What does a binder meet when it settles against an exposed tyrosine on a helix, with oily residues on one side and charged ones on the other? Here it meets ribosome-binding factor A, a bacterial protein that helps small ribosomal subunits mature. Nothing below was measured: the structures and the shifts in binding alike are a computer's predictions.

Target sequence: MASIRQEKVASLIKRDVGEIMQQNGTQYLPGKMITVTIVRMSPDLSFAKIYVSIFPTDDPKQDLEKLKSNGSEIRGLLGKRVKNQLRIVPELGFYLDDSLDYAERIDDLLND
Starting binder sequence: SKEEKKKRAEEALENLRLLLESLEARANAFENFIEYGLSPEEKKAVEEGKPAEKLKEFLEQYKRDKKKSEKYIEELTKKEAELEEKIEKYAQ

Folding the sequences together gives this model.
Amino acid sequence: MASIRQEKVASLIKRDVGEIMQQNGTQYLPGKMITVTIVRMSPDLSFAKIYVSIFPTDDPKQDLEKLKSNGSEIRGLLGKRVKNQLRIVPELGFYLDDSLDYAERIDDLLND
Amino acid sequence: SKEEKKKRAEEALENLRLLLESLEARANAFENFIEYGLSPEEKKAVEEGKPAEKLKEFLEQYKRDKKKSEKYIEELTKKEAELEEKIEKYAQ
């Protein structure tokens, strides 16, 4: 039940953080690519949940923690990109996109 | 009750739509990476059919991920339609 404003801000954040990951991701996770799939905003627009996929990975939780350690830099880069569009740069939370794993589990249940 | 069944179906539909959105984003990651994620040198190499072996392997991983995501998008879109029918039924 996201408002139109939440959806517009989420789309802006998704685009800009996605570009930050594409330009800087090798610094955060050498040898890996980081894709932003979904952004969800809090109702007051103070927090953005950033869902990512990481390729390749043997330990996605460990890779996520390495990405999180760069969170202040990522938020700083985001702030420079959106300073003329948003009054407040949201705090960023990073989460794994588990959509394929979830879809596979649901598909297994449906095909039994 | 009918109203409780409708509410549960609506919640399931909302969650399924969020999952479909994530799968669509994963399916499009290959094209987004080509358009936005390559350096000028890498983009030129891909256009010339000569990407570095590591980049080539990564692009193949994205292709496989795209195909798998498209499979689940197709299957779960059918489930979305089923939930929409249930919600209409409970609203009668």
């Amino acid at each position: 039940m996201a408002s139109i404003r939440q959806e517009k801000v989420a789309s802006l954040i998704k685009r800009d953080v996605g570009e930050i990951m594409q330009q800087n991701g090798t610094q955060y996770l050498p040898g890996k690519m980081i894709t932003v799939t979904i952004v969800r905003m809090s109702p007051d627009l103070s927090f953005a949940k950033i869902y990512v996929s990481i390729f390749p990975t043997d330990d996605p939780k460990q890779d996520l923690e390495k990405l999180k350690s760069n969170g202040s830099e990522i938020r700083g880069l985001l702030g420079k990109r959106v300073k003329n569009q948003l009054r407040i740069v949201p705090e960023l939370g990073f989460y794994l996109d588990d959509s394929l794993d979830y879809a596979e589990r649901i598909d297994d249940l449906l095909n039994d | 009750s009918k109203e409780e069944k409708k509410k549960r179906a609506e919640e399931a539909l909302e969650n399924l739509r969020l999952l479909l959105e994530s799968l669509e984003a994963r399916a499009n990651a290959f094209e987004n990476f080509i358009e936005y994620g390559l350096s000028p040198e890498e983009k030129k190499a891909v256009e010339e059919g000569k990407p570095a072996e590591k980049l080539k392997e990564f692009l193949e991983q994205y292709k496989r991920d795209k195909k798998k995501s498209e499979k689940y998008i197709e299957e779960l879109t059918k489930k979305e339609a089923e939930l929409e029918e249930k919600i209409e039924k409970y609203a009668q």

Where does that tyrosine sit? It is the target's Tyr102, on a helix with Leu100, Ala103, Arg105, Ile106, Leu109 and Leu110. Beside it runs a strand, Met33 to Ile38, with Ser53 and Phe55 on a neighboring strand. Asp97, Asp107 and Asp112 add negative charge. The binder is a 92-residue helical minibinder that faces this site with its first and third helices.

What happens at the middle of the binder's first helix with p.Asn15Leu? Asn15 has no steady contact with the target. The variant is predicted to strengthen binding, and the swap is carried forward. Leu15 now packs against the target's Tyr102, Arg105 and Ile106, while the binder's Arg8 gains hydrogen bonds to the backbone of Asp108 and Leu109. An oily side chain probably suits this largely apolar patch better than an amide does.

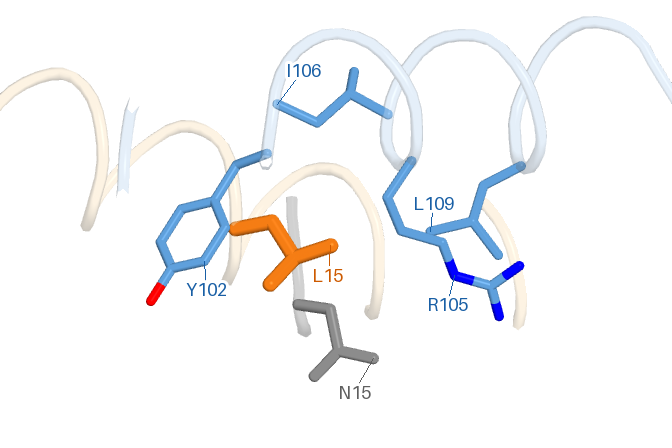
Close-up of p.Asn15Leu, with the old side chain in gray, the new one in orange and the target's Tyr102, Arg105, Ile106 and Leu109 in blue. Throughout, dashed lines are the polar contacts of just the one model drawn; the text goes by what most predictions agree on, which may be fewer bonds.

Can the first helix trade a charge for an amide, p.Arg26Gln, alongside p.Lys54Glu on the third helix? Arg26 forms a salt bridge with the target's Asp97; Lys54 touches nothing steadily. By the model, this variant is more likely to bind, and both swaps join the working design. Gln26 packs on the target's Thr37 and Ser53 and hydrogen-bonds to Ser53, whereas Glu54 still makes no steady contact. A neutral polar group may fit these small polar residues well, but the two swaps are not separated.

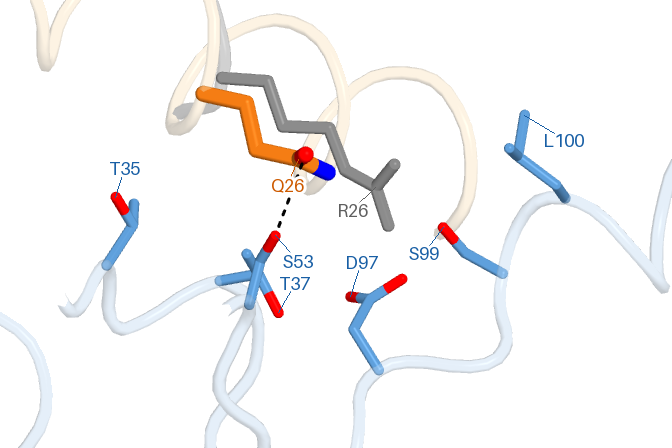
Close-up of p.Arg26Gln with the target's Thr35, Thr37, Ser53, Asp97, Ser99 and Leu100.

How does the first helix take two polar residues in a row, p.Leu18Arg and p.Leu19Asn? Leu18 packs on the target's Ile38 and Tyr102, and Leu19 on Ser99, Leu100 and Ala103. The pair is expected to reduce affinity severely, so the working design stays as it is. The model finds no dependable placement for the variant, which leaves no new contacts to read. Likely, charge and polarity are poor replacements for two leucines in oily surroundings.

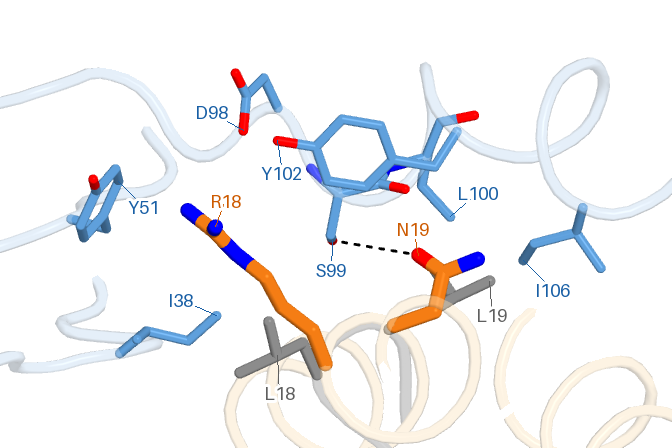
Close-up of p.Leu18Arg and p.Leu19Asn with the target's Ile38, Tyr51, Asp98, Ser99, Leu100, Tyr102 and Ile106.

What do p.Glu21Asn and p.Ser22Thr do, one turn further along? Glu21 pairs with the target's Lys14 in a salt bridge; Ser22 packs on Ile38 and hydrogen-bonds to Asp97 and Ser99. The variant is expected to be a weaker binder and is set aside. Yet Asn21 gains a hydrogen bond to the backbone of the target's Thr37, and Thr22 keeps both of its hydrogen bonds while packing on Thr37, Asp97 and Leu100. These contacts don't explain the drop, nor do they say which swap matters.

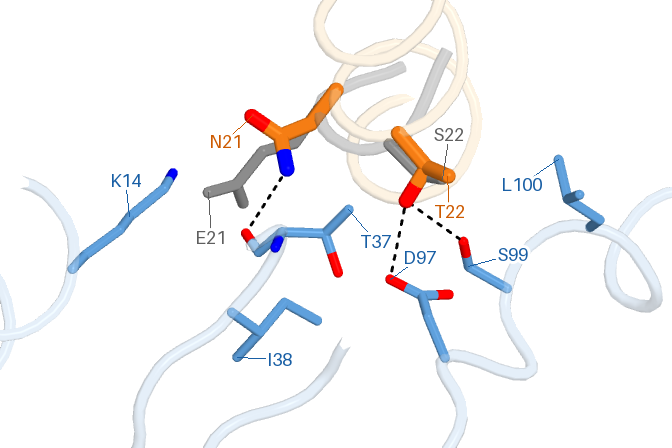
Close-up of p.Glu21Asn and p.Ser22Thr with the target's Lys14, Thr37, Ile38, Asp97, Ser99 and Leu100.

Does the first helix accept p.Ala12Ile, p.Leu15Met and p.Gln26Lys together? Ala12 packs on the target's Leu109 and Leu110, Leu15 on Tyr102, Arg105 and Ile106, and Gln26 on Thr37 and Ser53, with a hydrogen bond to Ser53. A large predicted loss follows, and the working design is unchanged. No trustworthy pose emerges. Extra bulk at position 12 may crowd the helix against the target, though the trio cannot be untangled.

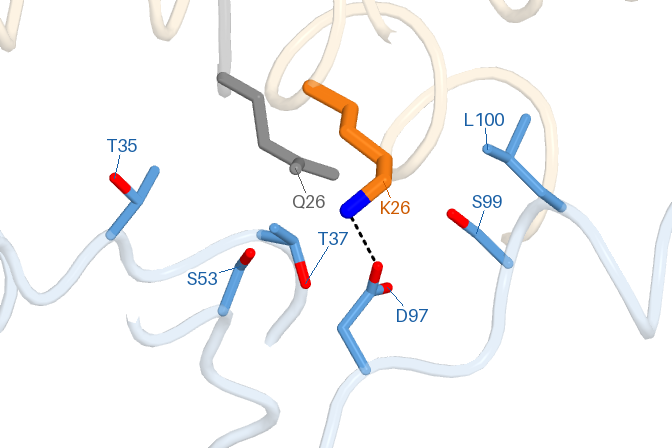
Close-up of p.Gln26Lys with the target's Thr35, Thr37, Ser53, Asp97, Ser99 and Leu100.

Is an aromatic ring needed on the third helix, or will p.Phe58Leu serve? Phe58 packs on the target's Phe55 and Pro56. Predicted affinity hardly moves, and the phenylalanine is kept. Leu58 still packs on Phe55, and the binder's Tyr62 gains a hydrogen bond to that residue's backbone, but Gln26 loses its hydrogen bond to Ser53. Both side chains are apolar, which probably makes them near equals here.

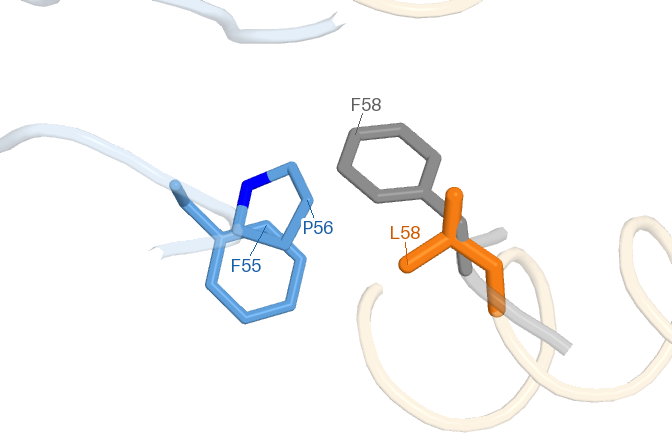
Close-up of p.Phe58Leu with the target's Phe55 and Pro56.

What comes of three more polar choices on the first helix, p.Leu18Asp, p.Gln26Arg and p.Ala29Gln? Leu18 packs on the target's Ile38 and Tyr102, Gln26 contacts Thr37 and Ser53, and Ala29 packs on Met33 and Thr35. The variant is less likely to bind, by the model, and is not adopted. Asp18 does form a salt bridge with the target's Arg40, Arg26 hydrogen-bonds to Ser53, and Gln29 hydrogen-bonds to Thr35. One possible cost is a charge placed against Ile38 and Tyr102, but no swap is tested alone.

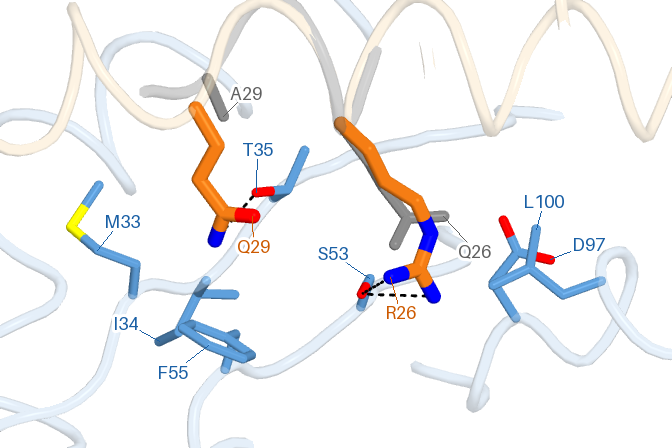
Close-up of p.Gln26Arg and p.Ala29Gln with the target's Met33, Ile34, Thr35, Ser53, Phe55, Asp97 and Leu100.

Does a hydroxyl matter on the third helix, as p.Tyr62Phe asks? Tyr62 packs on the target's Met33 and Phe55. The model sees essentially no change in binding, and the tyrosine stays for now. Phe62 packs on the same two residues. The ring probably does the work, since the hydroxyl has no steady bond to the target in the working design.

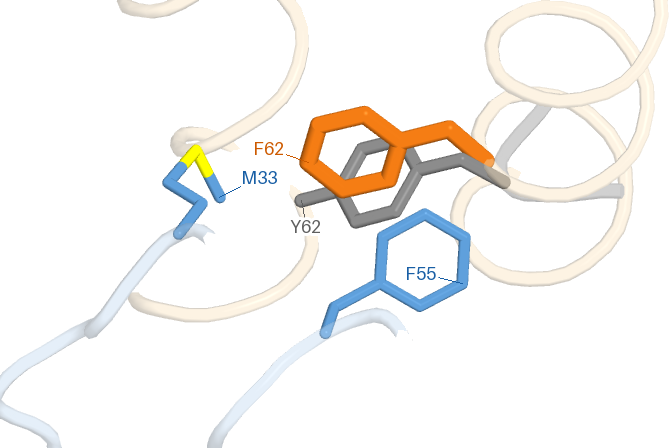
Close-up of p.Tyr62Phe with the target's Met33 and Phe55.

Can the first helix carry larger side chains at p.Ala25Phe and p.Ala29Leu, with p.Tyr36Glu near its end? Ala25 packs on the target's Thr37, Ala29 on Met33 and Thr35, and Tyr36 on Gln22. Binding is predicted to weaken greatly, so none of the three is kept. The model reaches no reliable arrangement. Alanines this close to the strand probably leave little room for bulk, though the glutamate could also contribute.

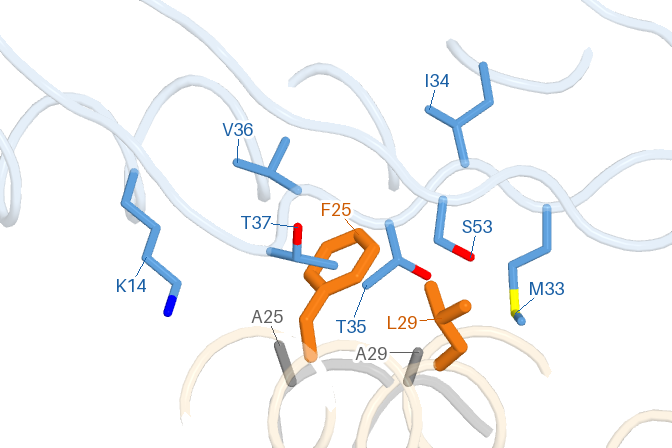
Close-up of p.Ala25Phe and p.Ala29Leu, with the variant laid onto the earlier design's pose, and the target's Lys14, Met33, Ile34, Thr35, Val36, Thr37 and Ser53.

What if p.Glu21Met on the first helix joins p.Tyr62Phe and p.Ser69Lys on the third? Glu21 holds its salt bridge with the target's Lys14, Tyr62 packs on Met33 and Phe55, and Ser69 has no steady contact. This variant is expected to enhance affinity, and all three swaps enter the working design. Met21 makes only light contact with the target's Lys14, Thr37 and Ile38, Phe62 packs on Phe55, and Lys69 remains without a steady partner. The contacts don't account for the gain; p.Tyr62Phe alone made little difference earlier.

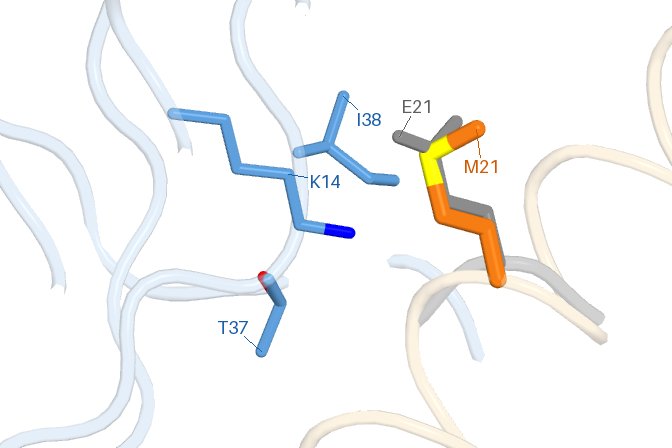
Close-up of p.Glu21Met with the target's Lys14, Thr37 and Ile38.

How do three aromatic swaps fare along the first helix: p.Arg8Tyr, p.Glu11Trp and p.Ser22Tyr? Arg8 forms a salt bridge with the target's Asp112 and hydrogen-bonds to the backbone of Asp108 and Leu109. Glu11 forms a salt bridge with Arg105, while Ser22 hydrogen-bonds to Asp97 and Ser99. The variant is expected to be a much weaker binder, and the working design stands. Its placement is too uncertain to interpret. A bulky ring in place of small Ser22 is one plausible problem among three.

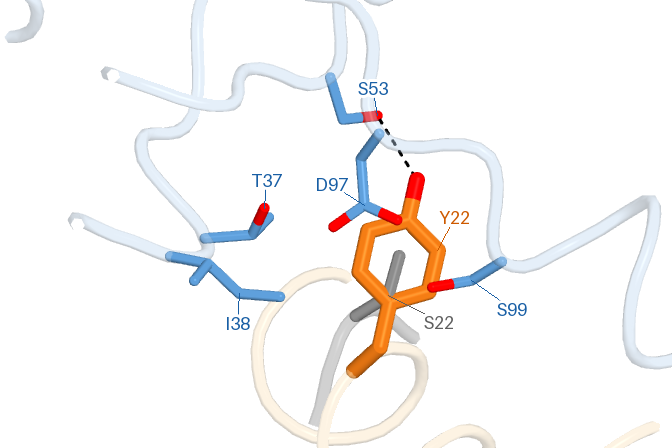
Close-up of p.Ser22Tyr with the target's Thr37, Ile38, Ser53, Asp97 and Ser99.

And with p.Glu11Tyr, p.Leu15Lys and p.Ser22Asp on that same helix? Glu11 has its salt bridge with the target's Arg105, Leu15 packs on Tyr102, Arg105 and Ile106, and Ser22 bonds to Asp97 and Ser99. Again the predicted loss is large, and nothing is carried over. The model offers no firm pose. Like charges may repel, with Lys15 facing the target's Arg105 and Asp22 facing Asp97, but the swaps are not resolved.

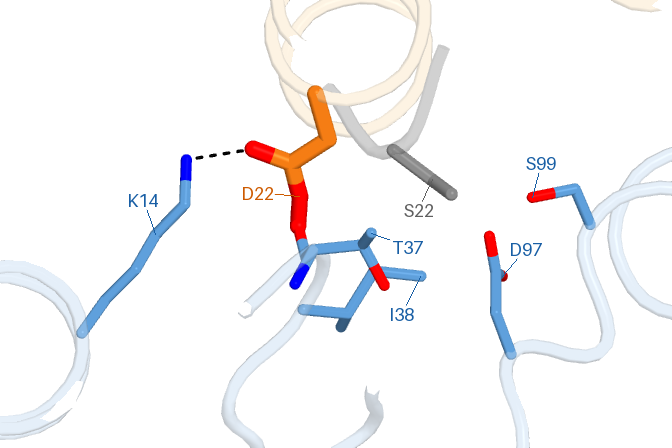
Close-up of p.Ser22Asp with the target's Lys14, Thr37, Ile38, Asp97 and Ser99.

What does p.Ser22Glu do by itself? Ser22 packs on the target's Ile38 and hydrogen-bonds to Asp97 and Ser99. This single swap is predicted to weaken binding drastically, and serine remains. No settled pose is available to show new contacts. A longer, negatively charged side chain is probably unwelcome beside the target's Asp97.

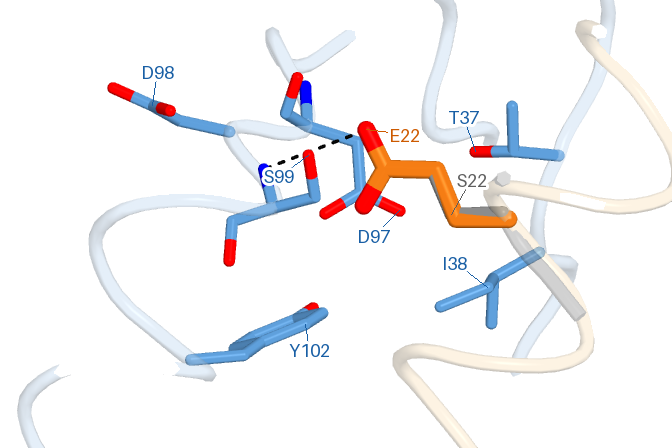
Close-up of p.Ser22Glu with the target's Thr37, Ile38, Asp97, Asp98, Ser99 and Tyr102.

Would p.Leu18Asn and p.Leu19Tyr on the first helix work with p.Leu83Val on the third? Leu18 packs on the target's Ile38 and Tyr102, Leu19 on Ser99 and Leu100, and Leu83 on Leu110. By the model, the variant is less likely to bind, and it is dropped. Asn18 keeps Tyr102 but loses Ile38, Tyr19 adds Tyr102 to its contacts, and Val83 still packs on Leu110. The polar amide at 18 is a reasonable suspect, though not a proven one.

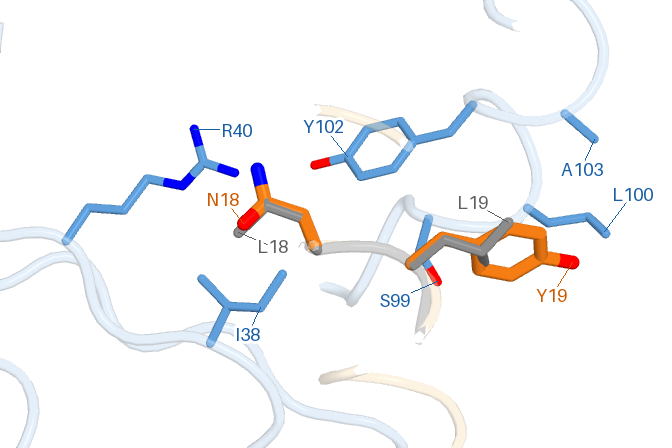
Close-up of p.Leu18Asn and p.Leu19Tyr with the target's Ile38, Arg40, Ser99, Leu100, Tyr102 and Ala103.

Is a more flexible oily chain, p.Leu19Met, any different? Leu19 packs on the target's Ser99 and Leu100. Predicted binding is about level, so leucine is retained. Met19 reaches Tyr102 and Ala103 as well, but the binder's Glu11 and Lys79 lose their salt bridges with Arg105 and Asp107. Both residues are apolar, which fits the near tie.

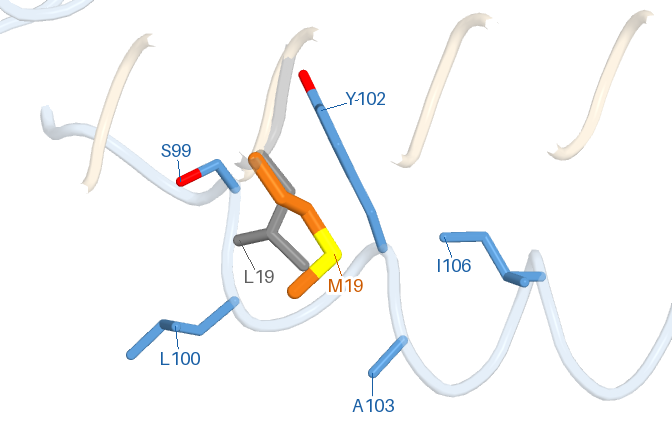
Close-up of p.Leu19Met with the target's Ser99, Leu100, Tyr102, Ala103 and Ile106.

What follows from resizing three apolar residues on the first helix, p.Ala12Met, p.Leu18Val and p.Ala29Phe? Ala12 packs on the target's Ile106, Leu109 and Leu110, Leu18 on Ile38 and Tyr102, and Ala29 only grazes Met33 and Thr35. A severe drop in affinity is expected, and the working design holds. Met12 loses Ile106, Val18 makes slight contact with Ile38 and Arg40, and Phe29 packs on Gln22, Met33 and Thr35. Apolar character alone seems insufficient; size probably matters too, at one or more of these positions.

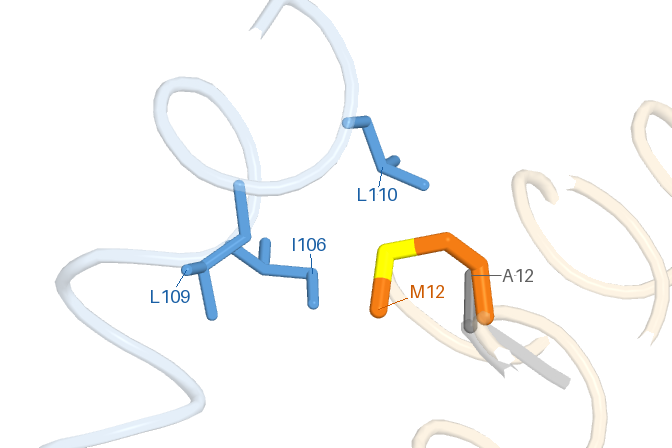
Close-up of p.Ala12Met with the target's Ile106, Leu109 and Leu110.

Lastly, can p.Arg8Phe and p.Met21Gln on the first helix combine with p.Phe58Leu on the third? Arg8 has its salt bridge with the target's Asp112 and its bonds to the backbone of Asp108 and Leu109; Met21 touches Lys14, Thr37 and Ile38 lightly; Phe58 packs on Phe55 and Pro56. The variant is predicted to bind more strongly, and all three swaps are carried forward. Phe8 packs on the target's Leu109 and Asp112, Gln21 hydrogen-bonds to the backbone of Thr37, and Leu58 packs on Gly31 and Pro56. Apolar packing on Leu109 may outweigh the lost charge pairing, but the credit cannot be divided.

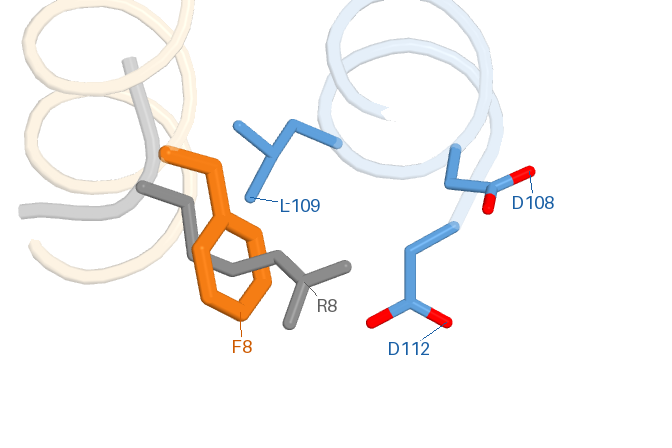
Close-up of p.Arg8Phe with the target's Asp108, Leu109 and Asp112.

Which design is best overall? It is this last one, predicted to bind far better than the start.

Final binder sequence: SKEEKKKFAEEALELLRLLLQSLEAQANAFENFIEYGLSPEEKKAVEEGKPAEELKELLEQFKRDKKKKEKYIEELTKKEAELEEKIEKYAQ

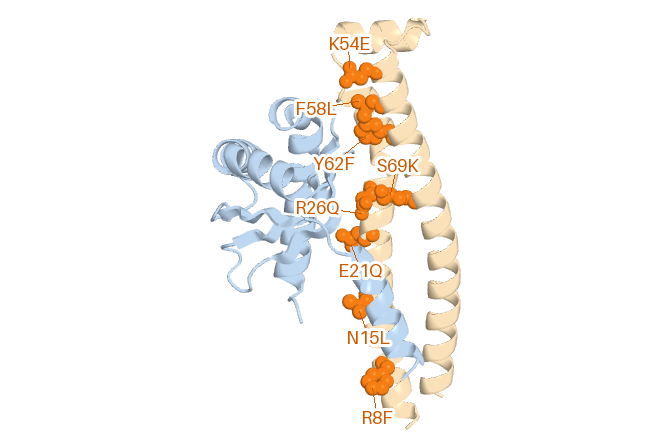
The whole final complex, with the target in pale blue, the binder in pale orange and the side chains that differ from the start as orange spheres.

So what does this target want from a binder? The predictions favor a first helix with an oily face: leucine at 15 against Tyr102, Arg105 and Ile106, and leucines at 18 and 19 against Ile38, Tyr102, Ser99 and Leu100. Methionine does about as well at 19, while every variant with a replacement at 18 fares worse, always in company with other swaps.

Where is small better? Serine at 22 is the clearest case: glutamate alone is predicted to be very harmful, and threonine, tyrosine and aspartate all appear in losing variants. Alanines at 12, 25 and 29 also look worth keeping, though their replacements were never tested singly.

Where does polarity help? Glutamine at 26 suits Thr37 and Ser53, and glutamine at 21 can reach the backbone of Thr37, although both arrived with other swaps. On the third helix, the predictions favor apolar side chains at 58 and 62 near Phe55 and Pro56, with phenylalanine and leucine about equal at 58, and tyrosine and phenylalanine about equal at 62.

What is best avoided? Negative charge beside Asp97, and probably polar or charged groups in place of the leucines at 18 and 19. A salt bridge is no guarantee either: variants that give one up at 8, 21 or 26 are among those predicted to improve.